Recognition of YcfA by a helical minibinder

A histidine sits on a strand of the bacterial protein YcfA, just past a short glycine-serine loop, offering a ring that can both pack against side chains and form hydrogen bonds. The site around it includes a loop bearing another histidine and an arginine, several strand isoleucines and a partly nonpolar helix face.

The YcfA target sequence is: MKSISGKQLCKIVEQKGWVLKRITGSHHIYENPELEQILSIPVHRNQDLKVGTLRALMKIARLSEEDLL

The starting binder, of 94 residues, is: SKAKAKLIIAILKEVKAEMKEYLEKNPDIDKEDFLKAIDDKVAERLGEEGLEIQDIASFYGKKAMNAFLNFLDSLEDYYDEKAAEVKRLKKKKQ

In silico complex, binder last:
Amino acid sequence: MKSISGKQLCKIVEQKGWVLKRITGSHHIYENPELEQILSIPVHRNQDLKVGTLRALMKIARLSEEDLL
Amino acid sequence: SKAKAKLIIAILKEVKAEMKEYLEKNPDIDKEDFLKAIDDKVAERLGEEGLEIQDIASFYGKKAMNAFLNFLDSLEDYYDEKAAEVKRLKKKKQ
Repeated sequence: MKSISGKQLCKIVEQKGWVLKRITGSHHIYENPELEQILSIPVHRNQDLKVGTLRALMKIARLSEEDLL
Repeated sequence: SKAKAKLIIAILKEVKAEMKEYLEKNPDIDKEDFLKAIDDKVAERLGEEGLEIQDIASFYGKKAMNAFLNFLDSLEDYYDEKAAEVKRLKKKKQ
């Protein structure tokens, strides 16, 4: 699977109901009121996330590969 | 478990000290580059133990994630303090 940037992932999770709560260093911290989970997305300019990191974040965010299109 | 939590905390403590020293040796580093270096070092050190940053939330919940966020805040504050100090020293030389 091709990766995407942290910036792109932020836009996607916002569309899925995740709310940005704070930015700490390079990490954009999201919460979802329905899931009681925290999502920490590293954002470094337009650099793509490592695939392993993207997969782990997608699992927490409950995203499929179709959600990234 | 408690053993993984202690390991993660120890790794963050070591990385915090290393990144402060790194900044002192590289005082002109751009903030974004410094923040990237922090993430890379954490990923490297956790990777040596077969862990990733997301494992903090999965294993230990909000409290462990808050410890990671406090670690990040501390280093960002340190960067901002040192950047302001460098700016003041340049003004005194003028």

All structures and outcomes here come from computational prediction, and none from experiment.

At the start, the binder's helix 2 lies along target G25 to H27, H44 and R45. Helix 3 meets target A56 and L57, and helix 4 crosses target R22, T24, H27 and I29. Mutations always refer to the binder, and each variant is built on the running best and compared with it.

The first variant is E52M+M65F. Binder E52, in a loop, only grazes target G52 and T53, and M65 on helix 4 has similarly faint contact with target I38 and S40. The variant scores above the start and becomes the running best. M52 now rests on target A56, and F65 on target I29 and I38. Better coverage of nonpolar surface probably helps, though either mutation could be responsible.

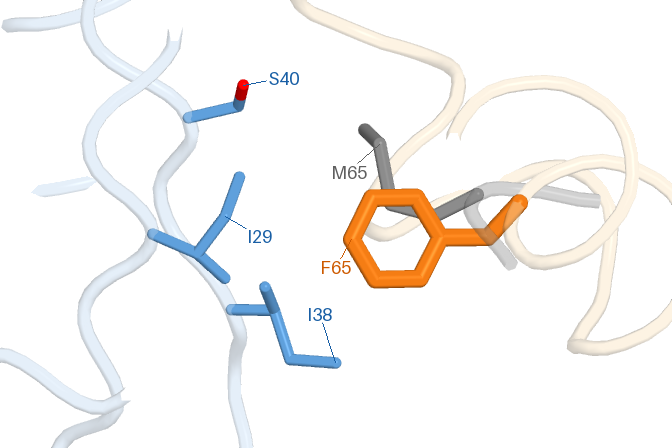
M65F is shown with target I29, I38 and S40, with the old side chain gray, the new one orange and target residues blue. Dashes in these pictures mark polar contacts in a single prediction; a bond that most other predictions lack is treated as absent in the text.

L35N+M52S replaces a helix 2 leucine lying against target G25 and the methionine on target A56. Predicted affinity is lower. N35 still meets target G25, but S52 finds no lasting partner, and binder A57 and S58 lose hold of target I38. Serine may be too short and polar to stand in for methionine.

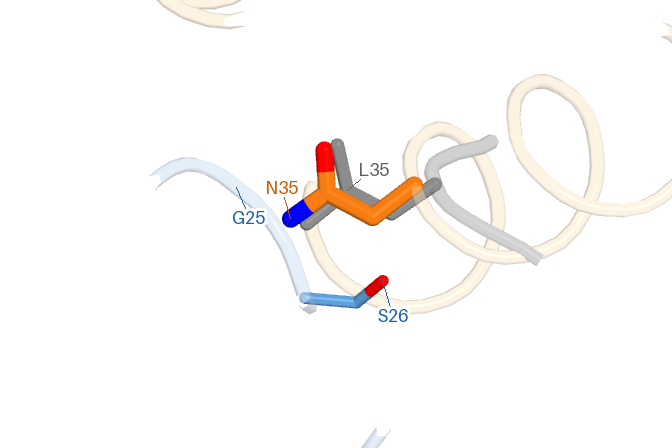
L35N is shown beside target G25 and S26.

D39E+L69F enlarges both residues. D39 on helix 2 hydrogen-bonds to target S26, H27 and H44, while L69 on helix 4 touches target R22, T24 and I29. This variant comes out far behind in the prediction. The binder cannot be placed reliably, so there are no new contacts to interpret; a longer acid or a bulkier ring may spoil a close fit.

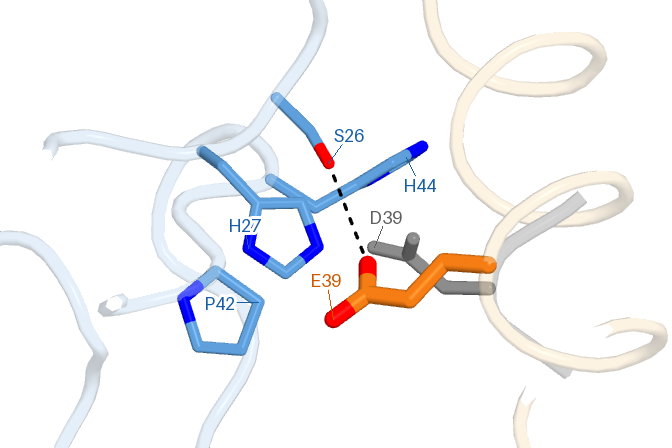
D39E is shown among target S26, H27, P42 and H44.

Q54S+A57M+D73Y changes helix 3, where Q54 lies on target T53, A56 and L57 and A57 meets target I38, and helix 4, where D73 forms a salt bridge with target R22. It scores below the running best, and its position on the target is uncertain. Tyrosine cannot keep the salt bridge and serine covers less surface than glutamine, but the effects cannot be separated.

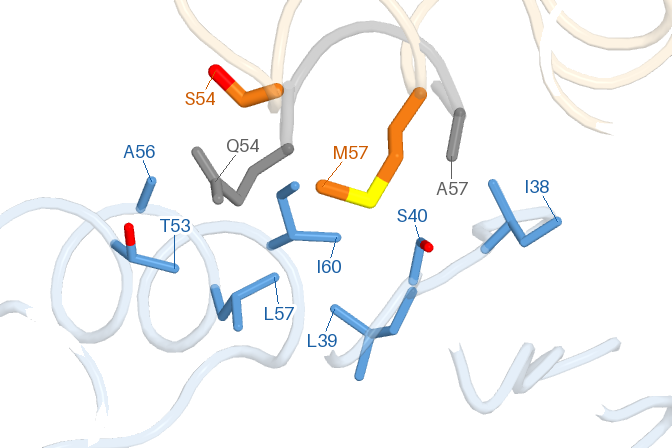
A57M and Q54S are shown with target I38, L39, S40, T53, A56, L57 and I60.

A57Q+F68W alters the alanine on target I38 and a helix 4 phenylalanine on target H27. Predicted affinity is higher, and both mutations are carried forward. Q57 keeps the packing on target I38 and hydrogen-bonds to its backbone, while W68 stays on target H27 and hydrogen-bonds to target S40. Each adds a polar link without giving up its old contact, which plausibly outweighs losses elsewhere, including the bond from binder S58 to the same backbone.

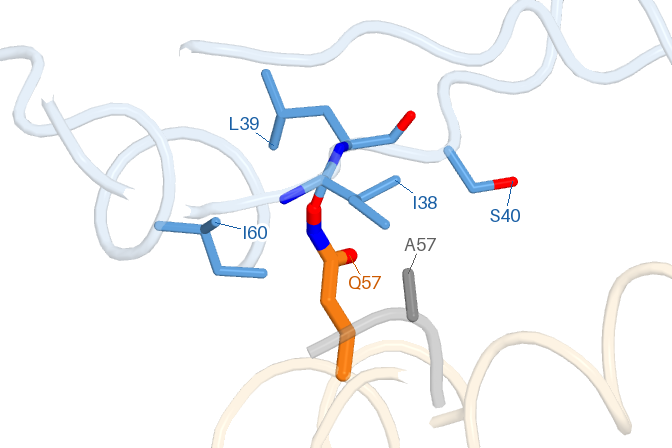
A57Q is shown with target I38, L39, S40 and I60.

In L35N+F65M+E81K, the leucine being replaced touches target G25 and S26, the phenylalanine covers target I29, I38 and S40, and E81 on helix 4 has no regular target partner. The variant comes out ahead in the prediction and becomes the running best. N35 keeps the leucine's contacts, M65 touches only target I38, and K81 stays clear. Binder D73 and E76 gain hydrogen bonds to target T24, perhaps because helix 4 settles differently. Asparagine is evidently tolerated at position 35, which points to M52S in the earlier loss, and position 65 does not require a ring.

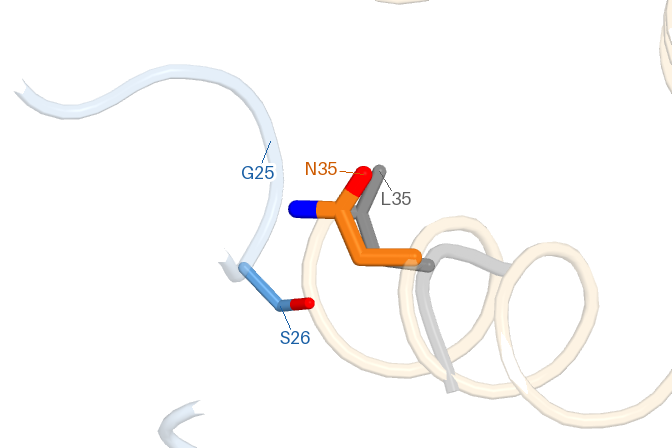
L35N is shown against target G25 and S26.

K36M+Q54E+E76D spans three helices. K36 rests on target H44, Q54 on target A56, L57 and I60, and E76 hydrogen-bonds to target T24 and the G25 backbone. The result scores far below the running best. M36 still touches target H44, but E54 keeps only target A56, and D76 meets target G25 without the hydrogen bonds. A charge beside nonpolar residues and an acid with less reach are both likely costs, and losing the lysine may matter too.

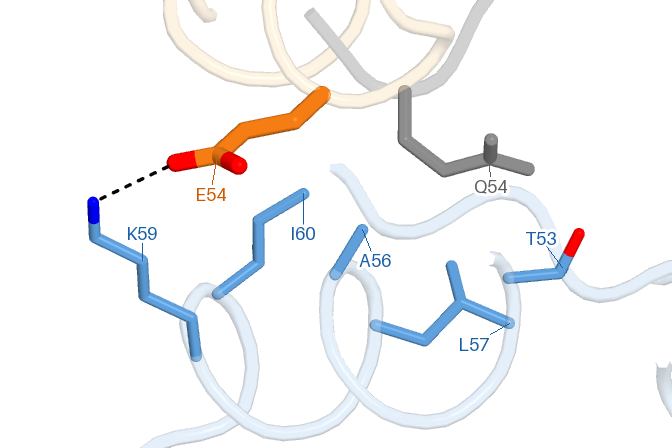
Q54E is shown with target T53, A56, L57, K59 and I60.

Q57I+W68N+E76N replaces the residues that hydrogen-bond, respectively, to the target's I38 backbone, its S40, and its T24 and G25. Predicted affinity is much lower. I57 lies instead on target T53, A56 and L57, N68 makes no persistent contact, and N76 only brushes its former partners. The isoleucine side chain cannot hydrogen-bond and asparagine offers no ring to target H27, so several anchors seem to go at once.

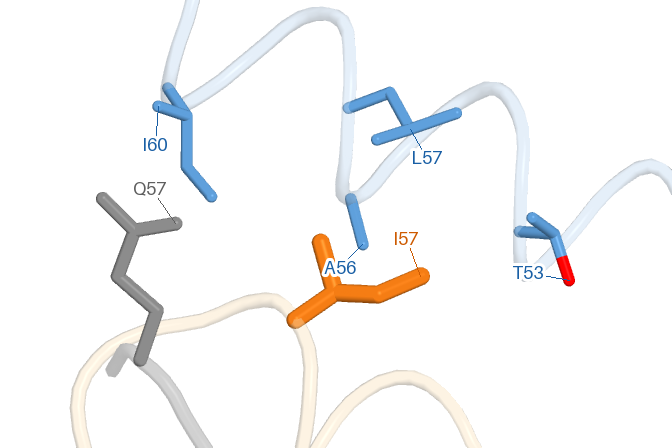
Q57I is shown with target T53, A56, L57 and I60, with the earlier binder superimposed on the new pose.

D39N+Q57S neutralizes the aspartate bonded to target S26, H27 and H44, and shortens the glutamine that reaches the target's I38 backbone and I60. In the prediction it comes out behind. N39 bonds only to target H27, and S57 keeps the backbone bond but leaves target I60. Binder D30 and D33 gain salt bridges to target R45, apparently too little to repay the thinner network and lost packing.

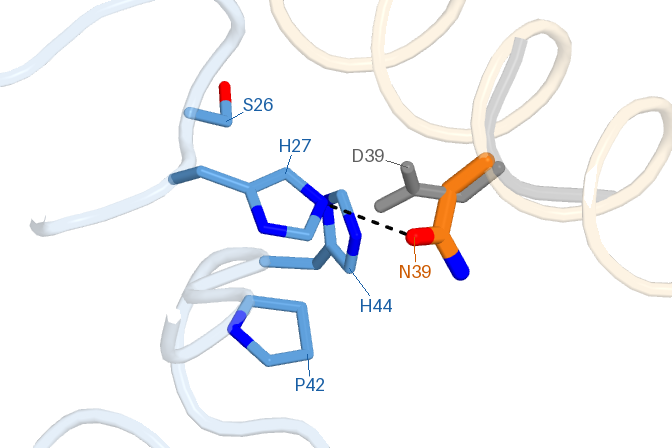
D39N is shown with target S26, H27, P42 and H44.

E32R+L72V changes a helix 2 glutamate lying against target R45 and a helix 4 leucine on target T24 and H27. The pair scores far below the running best. R32 brings positive charge close to target R45, and V72 touches target T24 but falls short of H27. Repulsion and reduced packing on the histidine could each contribute.

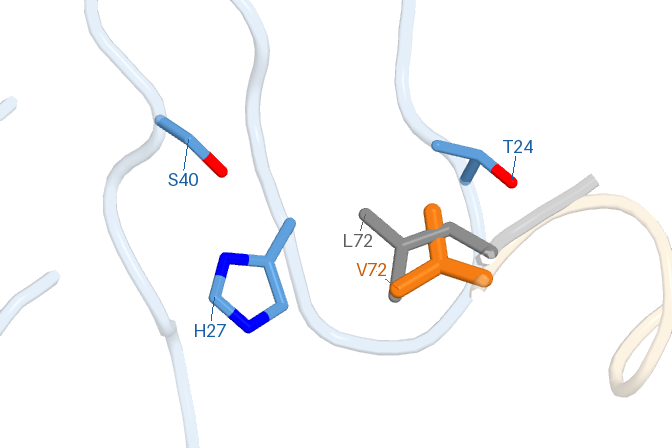
L72V is shown near target T24, H27 and S40.

M65W+W68Y puts a large ring where methionine touches target I38, and a smaller one where tryptophan engages target H27 and S40. Predicted affinity is far lower, and no dependable binding arrangement emerges. Crowding at position 65 or loss of the indole's fit at 68 is possible, but there are no contacts to confirm either.

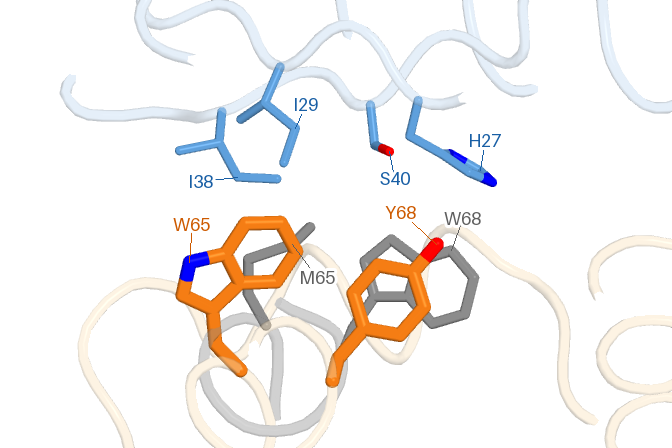
W68Y and M65W are shown with target H27, I29, I38 and S40.

E32D+L69H shortens the acid beside target R45 and replaces the leucine on target I29. It scores below the running best. D32 forms a salt bridge with target R45, as do binder D30 and D33, and H69 touches target I29 and I38. These gains do not explain the result. The cost may lie in setting a polar ring against isoleucines, or in the hydrogen bond lost between binder E76 and target T24.

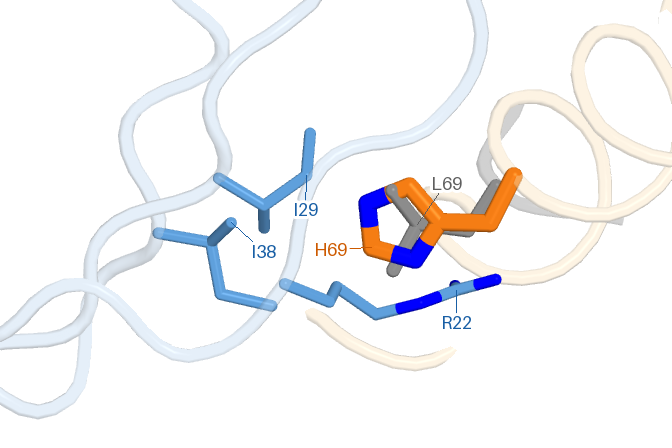
L69H is shown with target R22, I29 and I38.

I38T+Y60K changes the binder's own I38, on helix 2, and Y60, in a loop, neither of which touches the target consistently. Predicted affinity is higher, and this becomes the running best. The new side chains also stay off the target, so any effect is presumably indirect. Binder E32 gains a hydrogen bond to target S26 and packing on H44, and binder D30 pairs with target R45, while binder D39 gives up its bond to target S26.

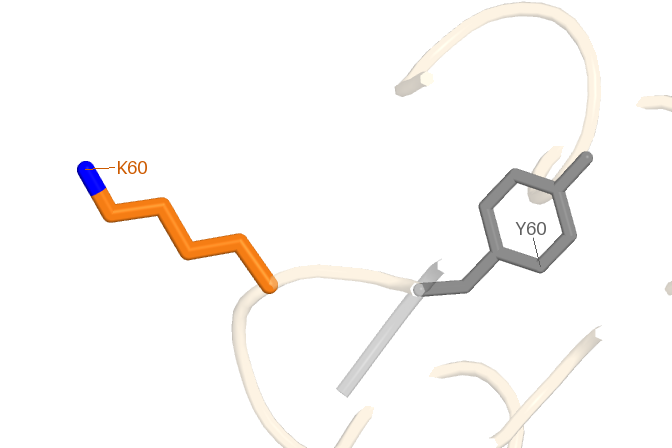
Y60K is shown with the earlier binder superimposed on the new pose and no target residue near enough to draw.

N35Q+Q57Y lengthens the asparagine that touches target G25 and hydrogen-bonds to S26, and replaces the glutamine on the target's I38 backbone and I60. The variant comes out behind in the prediction. Q35 keeps the same contacts, while Y57 lies on target L39 and I60 and bonds to the backbone of target S40 instead. The bond to target I38 may be the more useful, though the contacts give no clear explanation.

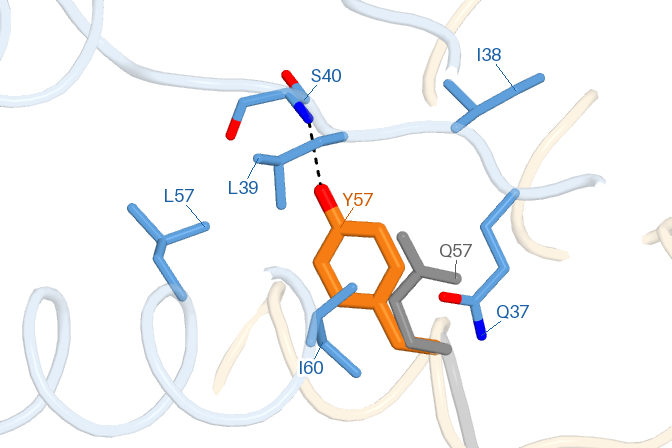
Q57Y is shown with target Q37, I38, L39, S40, L57 and I60.

D30E+K36M alters a loop aspartate paired with target R45 and the lysine on target H44. Predicted affinity is much lower. E30 loses the salt bridge, and although M36 stays on target H44, binder E32 no longer packs there. The longer acid may be poorly placed, but K36M has now appeared in two large losses, so its retained contact does not show it to be harmless.

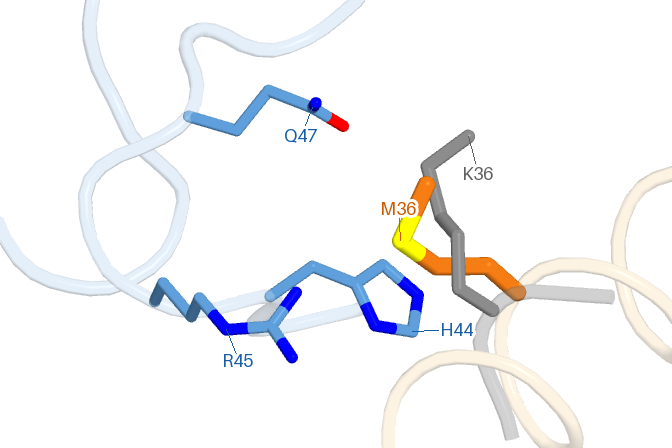
K36M is shown beside target H44, R45 and Q47.

E32D+W68F trims the glutamate that hydrogen-bonds to target S26 and H44 and leans on R45, along with the tryptophan on target H27 and S40. It comes out far behind in the prediction. D32 forms a salt bridge with target R45 but loses the glutamate's hydrogen bonds, and F68 stays on target H27 with no donor for S40. Those polar links seem to be worth more than the added ion pair.

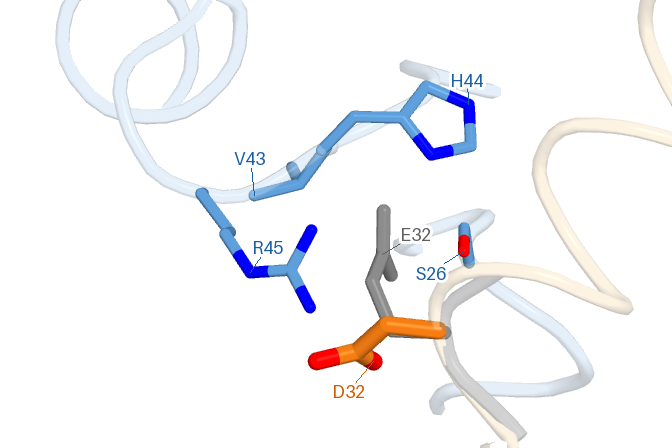
E32D is shown with target S26, V43, H44 and R45.

The best design overall carries L35N+I38T+E52M+A57Q+Y60K+F68W+E81K, with position 65 back to methionine. It scores far above the start, and its interface is predicted with confidence.

Its sequence is: SKAKAKLIIAILKEVKAEMKEYLEKNPDIDKEDFNKATDDKVAERLGEEGLMIQDIQSFKGKKAMNAWLNFLDSLEDYYDKKAAEVKRLKKKKQ

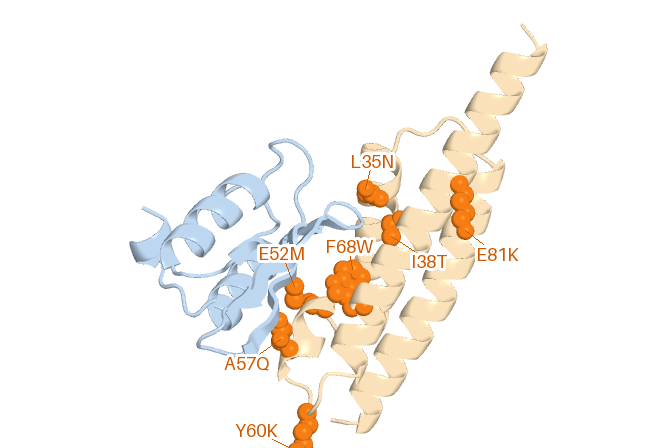
The whole final complex is shown with the target pale blue, the binder pale orange and the side chains that differ from the start as orange spheres.

The predictions favor a binder that surrounds target H27, with tryptophan at 68 also reaching target S40, leucine at 72, and aspartate at 39 also bonding to target H44. Near target H44 and R45 they favor the binder's D30, E32, D33 and K36, and along target R22 to G25 its D73 and E76. Against the target's isoleucines and helix, the preferred set is M52, a neutral Q54, M65 and L69, with Q57 hydrogen-bonding to the target's I38 backbone. Polar replacements off the interface, at binder positions 38 and 60, help as a pair.

Because the mutations come in groups, preferences at single positions remain inferences. The predictions weigh against positive charge at binder position 32, acid at 54, serine at 52, and any tested replacement of W68 or Q57. They also discourage treating aspartate and glutamate as interchangeable: every variant with such a swap, at 30, 32, 39 or 76, comes out behind, suggesting that this target selects for a side chain's reach as well as its charge.